# Side-chain swaps in a nanobody against inositol-phosphate phosphatase

Target, an inositol-phosphate phosphatase sequence from a bony vertebrate: MDMVQLEEEGIGYRDLSKALVLTEIGPKRDPATLKLFLSNMERLLHAKAHGVRVIGSSTLALCHLASGAADAYYQFGLHCWDLAAATVIIREAGGIVMDTSGGPLDLMSCRVVAAGTREMATLIARALQTINYGRDDEK

Starting nanobody: QVQLVESGGGLVQPGGSLRLSCAASRSTSDFLAMGWYRQAPGKERESVASHVVGTPSEYADSVKGRFTISRDNAKNTVYLQMNSLKPEDTAVYYCTTLLFGERRPSWGQGTQVTVSS

Structure prediction before any mutation:
Amino acid sequence: MDMVQLEEEGIGYRDLSKALVLTEIGPKRDPATLKLFLSNMERLLHAKAHGVRVIGSSTLALCHLASGAADAYYQFGLHCWDLAAATVIIREAGGIVMDTSGGPLDLMSCRVVAAGTREMATLIARALQTINYGRDDEK
Amino acid sequence: QVQLVESGGGLVQPGGSLRLSCAASRSTSDFLAMGWYRQAPGKERESVASHVVGTPSEYADSVKGRFTISRDNAKNTVYLQMNSLKPEDTAVYYCTTLLFGERRPSWGQGTQVTVSS
């Protein structure tokens, strides 16, 4: 098993290797959702991310990732129209876009992980706890 | 907004093939993204195949190597070629698209695919 979080207690695990991770606060701001958002930041820092940064613009964050100024991006609450645009930007730059489950992209899921490599994207996905924003294919 | 109409579903034996069609009311060259989703009774809708313009198509692990999404812009139609069908592929299949510059995806009404002997 190659799961950094499961082996973090010092047994031959891989961590985030000081990756700079970008994210954005989603549209839900209730206390329970904010706790999950902050918990994800803590999870990534515990996994040895260099930092987790919120820029305030998904587009700018994705541009930073595409240019190599950051190593990874994740977001919950990103609607399909922004998710499709993100996919074009990152894949044109040679990067990886996947679902936060580690599986193939689901444009309707309102969740995404992107990184310069599949390995980094997978490590990020495994560290995250899902924040449920519903789906774009629901009412 | 675009109207989508799926066709090509039906009953097929395991190992068989079907080609689903999704006729669009406007040019498929205007699509930023297109995809096929499916929903089996009692399960959540799941992505089967997706294509974002300018990037490789993606497939669920359960269908990779068996299903292919494509389009024919001359006919304004999106396709899902389904080969080596399994009983687990039984579901209603939905076509979806997102036009560039629009926020809401468009959906067809679905077509039933049943794989059984």

The target site has a helical part, including Cys80, Trp81, Ala84, Thr87 and Arg91, and loops that supply Pro104, Leu105, Asp106, Leu107, Met108 and Asp137. The nanobody meets it with all three CDR loops and with framework residues such as Tyr37 and Trp107. Numbering is sequential along each chain and follows no antibody scheme.

Every structure and effect here is a computer prediction, with no laboratory measurement behind it. Each mutant is compared with the working design, the best one up to that point.

## Y59H

The binder's Tyr59, in CDR2, only grazes target Pro104. Histidine here is predicted to stabilize the complex, and the mutant becomes the working design. His59 is just as peripheral, so the contacts do not explain the gain.

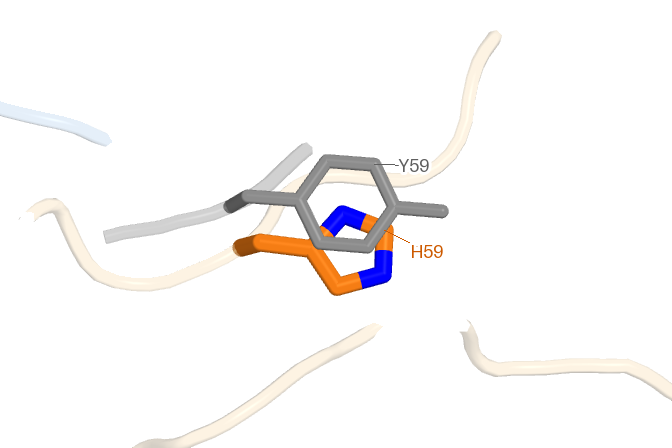
The Y59H swap, with the old side chain gray and the new one orange; target residues, blue in these close-ups, are too distant to appear. The close-ups each come from a single predicted structure, whose polar contacts are dashed; the description keeps to bonds found in a majority of the models.

## S50G

Ser50 in CDR2 brushes target Leu105 and Leu107. With glycine, predicted stability is about the same, and serine stays. Gly50 makes no lasting contact, which suggests that the serine contributes little.

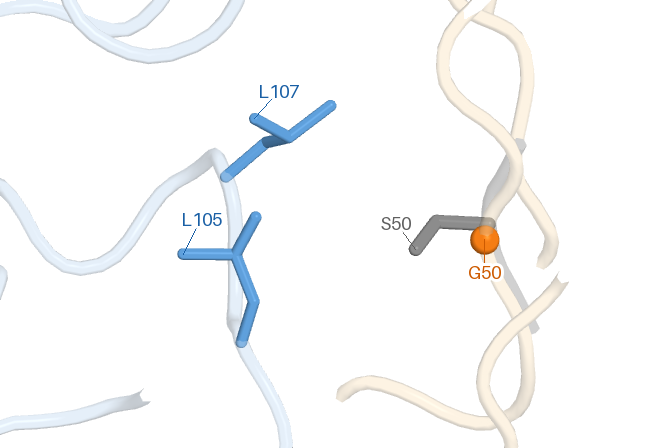
S50G beside target Leu105 and Leu107.

## R103F

Arg103 in CDR3 rests against target Trp81. The swap to phenylalanine is predicted to destabilize the complex and is dropped. Phe103 still meets Trp81, and binder Glu58 gains packing on target Arg91, but binder Arg45 loses target Asp137. The rigid ring may shift how the nanobody sits.

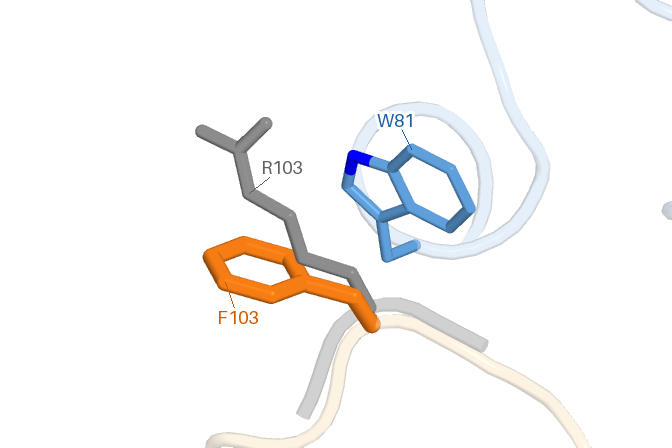
R103F beside target Trp81.

## E58P

Glu58 in CDR2 forms a salt bridge with target Arg91, packs against target Leu105 and hydrogen-bonds to its backbone. Proline is predicted to destabilize the complex severely, so glutamate remains. The mutant has no reliable modelled pose, plausibly because proline can supply neither the charge nor the side-chain hydrogen bond.

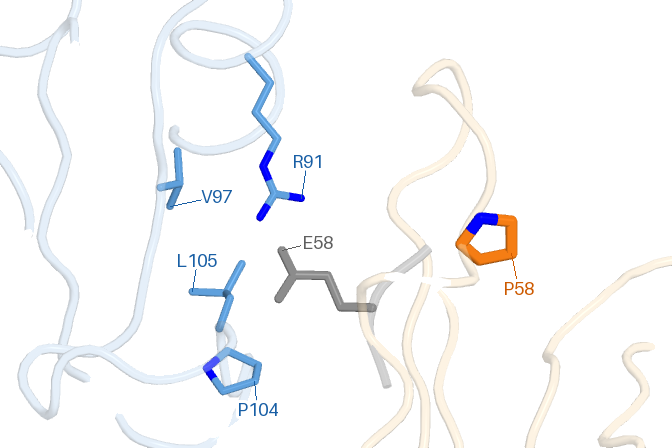
E58P laid onto the earlier design's pose, near target Arg91, Pro104 and Leu105.

## L32Y

Leu32 in CDR1 lies against target Ala84. A large predicted destabilization follows the swap to tyrosine, which is discarded. No dependable placement emerges; the ring is probably too big for a spot so close to the helix.

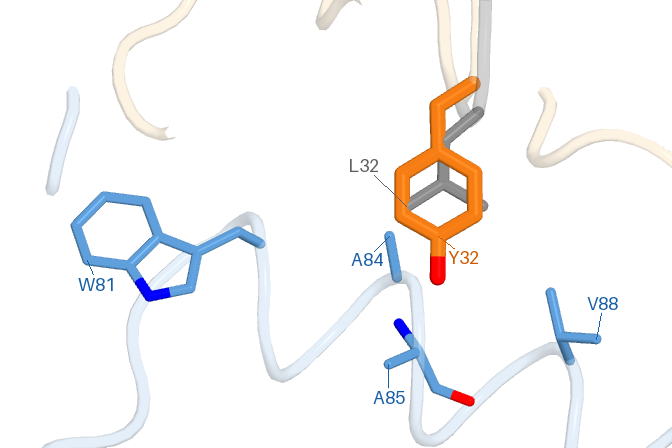
L32Y among target Trp81, Ala84, Ala85 and Val88.

## L98D

Leu98 in CDR3 packs against target Trp81. Aspartate is predicted to destabilize the complex greatly, and leucine is retained. The binding geometry becomes uncertain, likely because a carboxylate is costly to strip of water and covers an aromatic ring poorly.

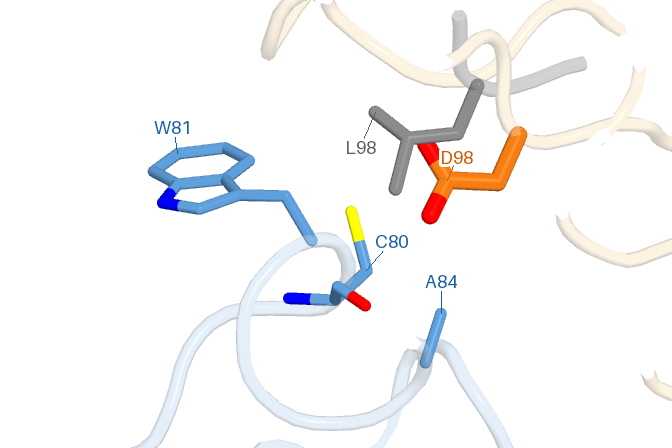
L98D near target Cys80, Trp81 and Ala84.

## V52E

Val52 in CDR2 sits against target Thr87 and Leu107. The glutamate mutant is predicted to be far less stable in complex and is set aside. It settles into no convincing pose, as might be expected when a longer, charged side chain enters a snug, largely nonpolar space.

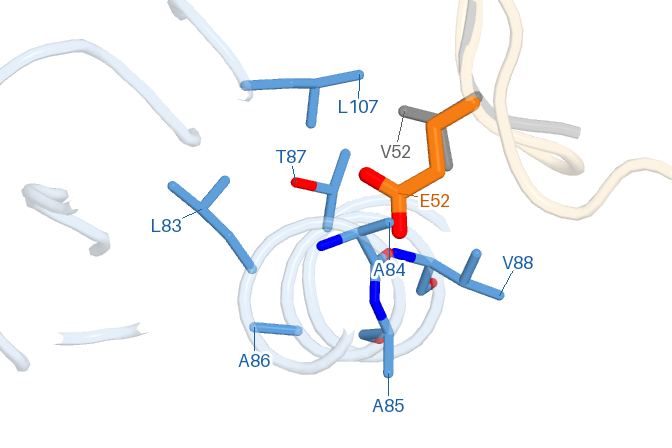
V52E laid onto the earlier design's pose, near target Ala84, Thr87 and Leu107.

## E58D

This swap shortens binder Glu58, the partner of target Arg91 and Leu105, by one methylene. It is predicted to stabilize the complex strongly and joins the working design.

Asp58 keeps the salt bridge and the Leu105 packing but gives up the backbone hydrogen bond. Elsewhere, binder Tyr37 gains a hydrogen bond to the backbone of target Leu107, binder Ser50 packs against that leucine, and the backbone of binder Pro56 hydrogen-bonds to target Arg91. The shorter acid probably lets the surfaces draw closer while keeping the charges paired.

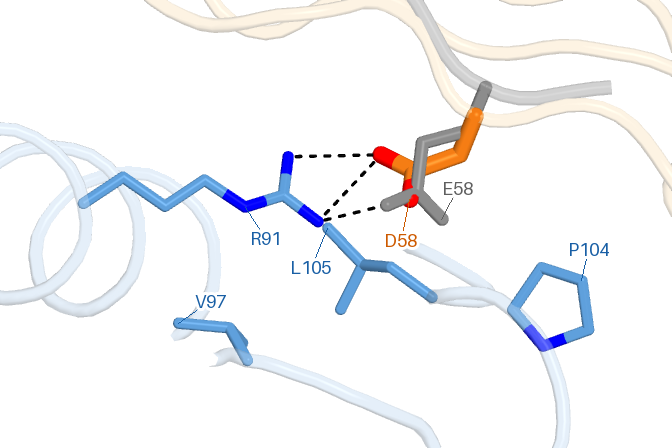
E58D with target Arg91, Pro104 and Leu105.

## D58I

Binder Asp58 now pairs with target Arg91 and lies against target Leu105. Isoleucine is predicted to destabilize the complex sharply, so aspartate stays. Ile58 preserves the Leu105 packing, but the salt bridge goes, as does the hydrogen bond from binder Thr55 to Arg91. Binder Ser50 and Thr96 also lose their packing on target Leu107 and Met108, respectively. The charge pair appears to hold the surrounding interface in place.

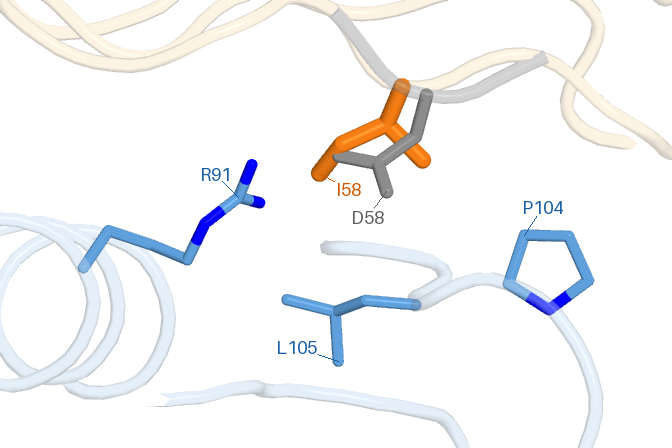
D58I with target Arg91, Pro104 and Leu105.

## T96F

Thr96, at the base of CDR3, contacts target Met108. Predicted stability rises with phenylalanine, and the swap is carried forward. Phe96 reaches both Leu107 and Met108 on the target. That broader hydrophobic cover seems to outweigh the costs: binder Ser47 and Ser50 lose packing on target Asp106 and Leu107, and binder Glu44 approaches the like-charged target Glu138.

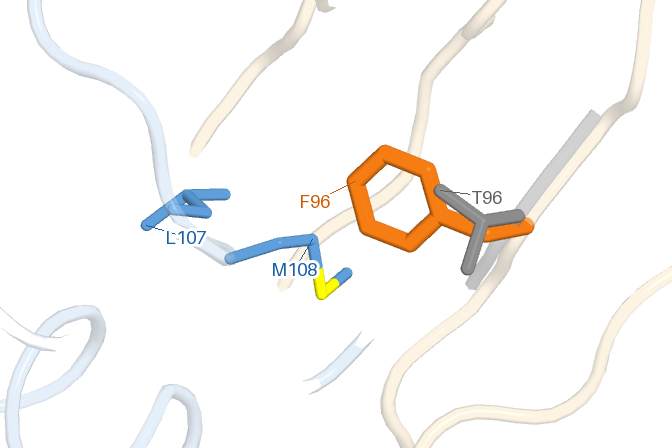
T96F against target Leu107 and Met108.

## A33R

Ala33 in CDR1 makes only glancing contact with target Ala84 and Leu107. Arginine is predicted to destabilize the complex heavily and is not adopted. No credible pose is found. The alanine probably faces a tight, nonpolar gap, so its light contact does not imply room for a long, charged side chain.

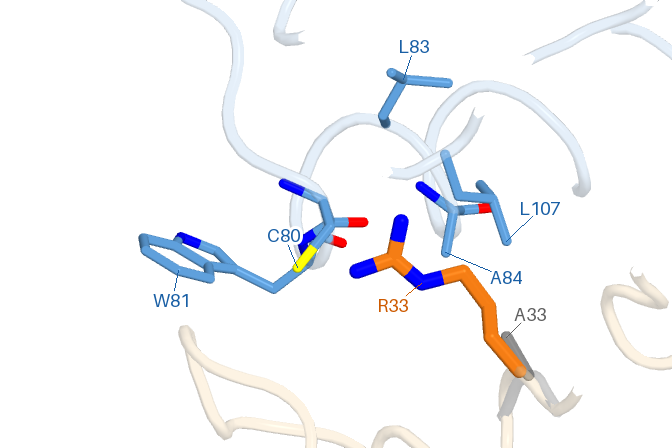
A33R laid onto the earlier design's pose, near target Trp81, Ala84 and Leu107.

## F96Y

Binder Phe96 covers target Leu107 and Met108, and tyrosine adds a hydroxyl to its ring. The swap is predicted to destabilize the complex, leaving phenylalanine in place. Tyr96 touches both residues, but binder Tyr37 loses its hydrogen bond to the target Leu107 backbone, and binder Val52 comes away from target Ala84. Binder Glu44 does move off target Glu138, evidently without compensating. The hydroxyl may nudge the surfaces apart.

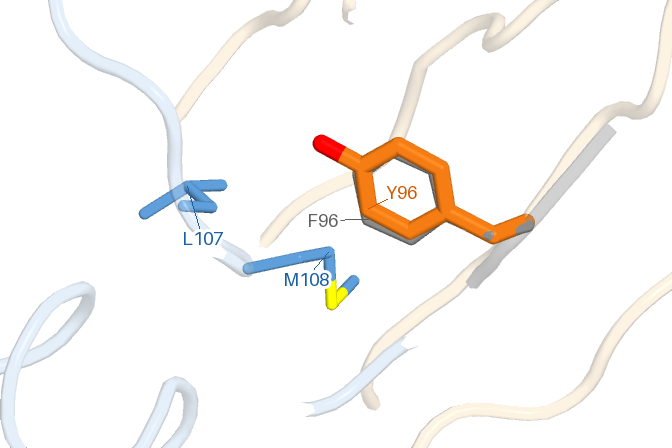
F96Y against target Leu107 and Met108.

## E102D

Glu102 in CDR3 skims target Trp81. Shortening it to aspartate has essentially no predicted effect, and the working design is unchanged. Asp102 is equally marginal, so acid length seems unimportant at this edge.

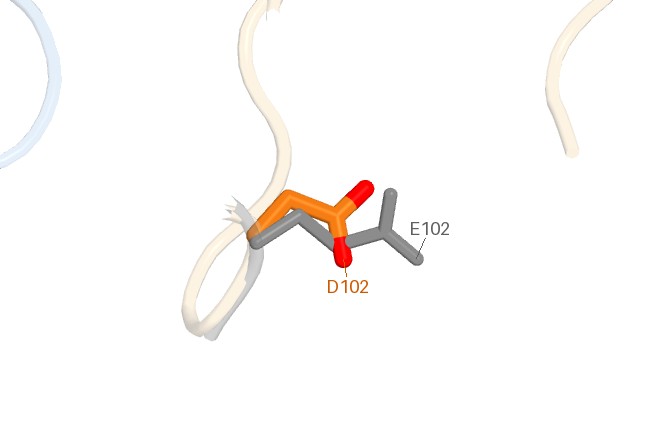
E102D, with no target residue near enough to be drawn.

## V52P

In the working design, binder Val52 touches target Ala84, Thr87 and Leu107. Proline is predicted to destabilize the complex and is passed over. Pro52 keeps the last two contacts but loses Ala84, while binder Leu32, Ser50 and Thr55 gain packing on target Ala85, Leu107 and Val88, respectively. Those additions do not offset what is probably a poorer fit or a constrained CDR2 backbone.

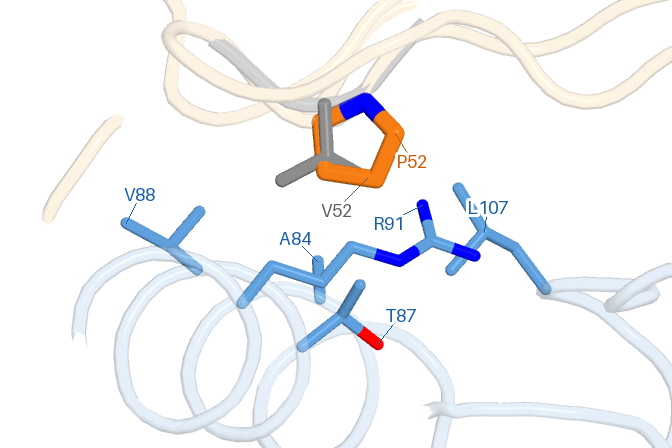
V52P among target Ala84, Thr87, Val88 and Leu107.

## R104K

Arg104 in CDR3 hardly reaches target Trp81. Lysine leaves predicted stability about level, so arginine stays. Lys104 keeps the charge and the faint contact, presumably giving the target little to distinguish.

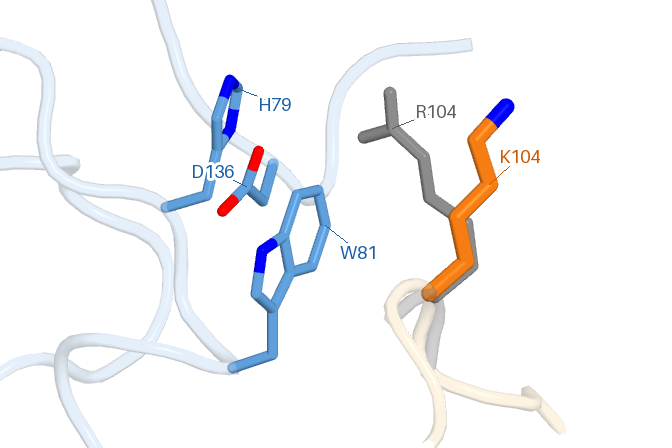
R104K near target His79, Trp81 and Asp136.

## R103G

Binder Arg103 lies against target Trp81, and glycine removes its side chain. The swap is predicted to be roughly neutral and is not kept. Gly103 scarcely meets Trp81, and binder Leu98 shifts from that residue to target Cys80. The arginine thus looks dispensable, and the earlier phenylalanine penalty more likely came from adding a ring than from losing the charge.

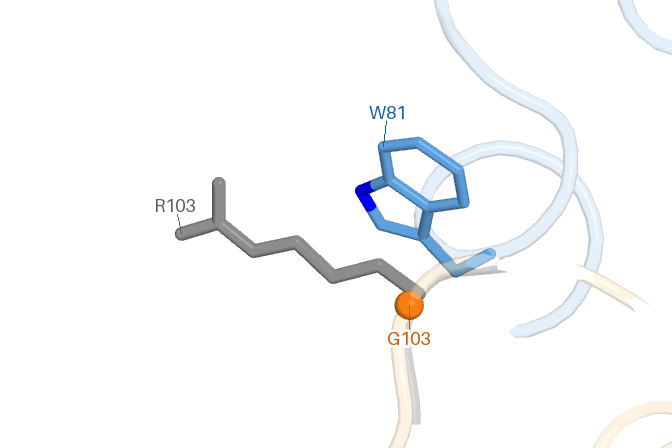
R103G beside target Trp81.

## G54S

Gly54 in CDR2 is at the fringe of target Glu92. Serine makes no appreciable difference to predicted stability, and glycine remains. Ser54 also just grazes Glu92, apparently finding no use for its hydroxyl.

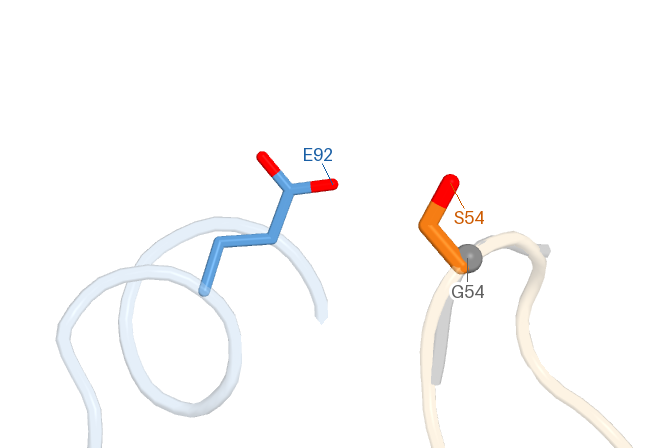
G54S near target Glu92.

## H59F

Binder His59 lightly touches target Pro104. With phenylalanine the complex is predicted to be about as stable, so histidine is retained. The contact stays faint, suggesting that the earlier gain over tyrosine does not require histidine's particular chemistry.

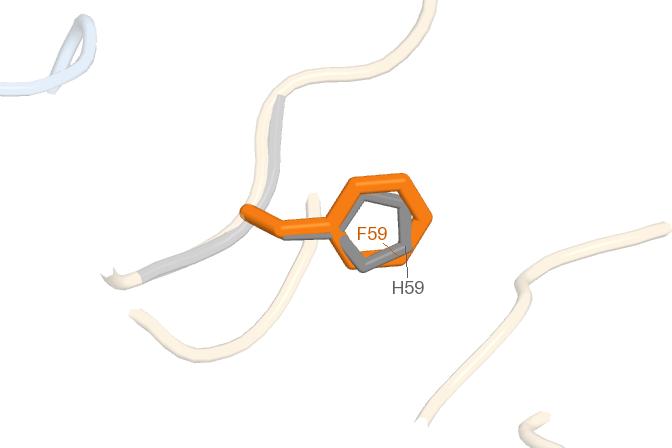
H59F, with no target residue close enough to appear.

## The resulting design

The best design combines Y59H, E58D and T96F. It is predicted to form a far more stable complex than the starting nanobody, and its interface is modelled with confidence.

Final sequence: QVQLVESGGGLVQPGGSLRLSCAASRSTSDFLAMGWYRQAPGKERESVASHVVGTPSDHADSVKGRFTISRDNAKNTVYLQMNSLKPEDTAVYYCFTLLFGERRPSWGQGTQVTVSS

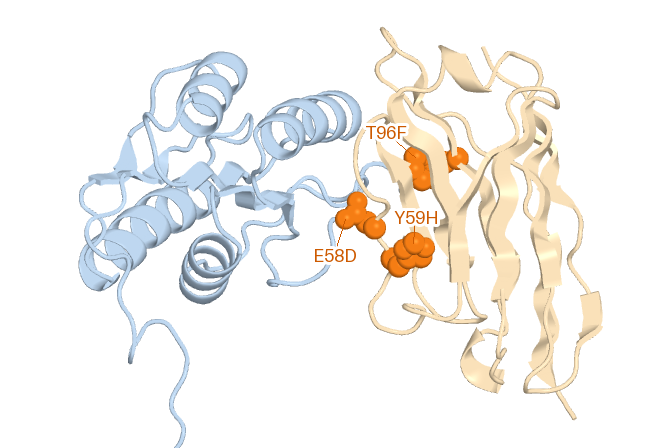
The whole final complex, with the target pale blue, the binder pale orange and the side chains that differ from the start as orange spheres.

## What this target wants from a binder

The predictions favor a short acid at binder position 58, facing target Arg91, with binder Thr55 and the Pro56 backbone adding hydrogen bonds to that arginine. Aspartate does much better than glutamate, while the uncharged proline and isoleucine do very poorly.

Over target Leu107 and Met108, they favor a hydrophobic ring without a hydroxyl at binder position 96. Nearby, binder Tyr37 hydrogen-bonds to target Asp106 and the loop backbone, and binder Pro105 and Trp107 pack against target Met108, though none of these three was varied.

Along the helical face, the preference is for modest nonpolar side chains: binder Leu32 and Ala33 by target Ala84, binder Val52 against target Thr87 and Leu107, and binder Leu98 by target Trp81. Charges at binder positions 33, 52 and 98, tyrosine at 32 and proline at 52 are all disfavored.

Binder positions 50, 54, 102 and 104 tolerate the small changes tried, and 59 does better with histidine than tyrosine, with phenylalanine about equal to histidine. Position 103 can lose its side chain at little predicted cost, but phenylalanine there is best avoided.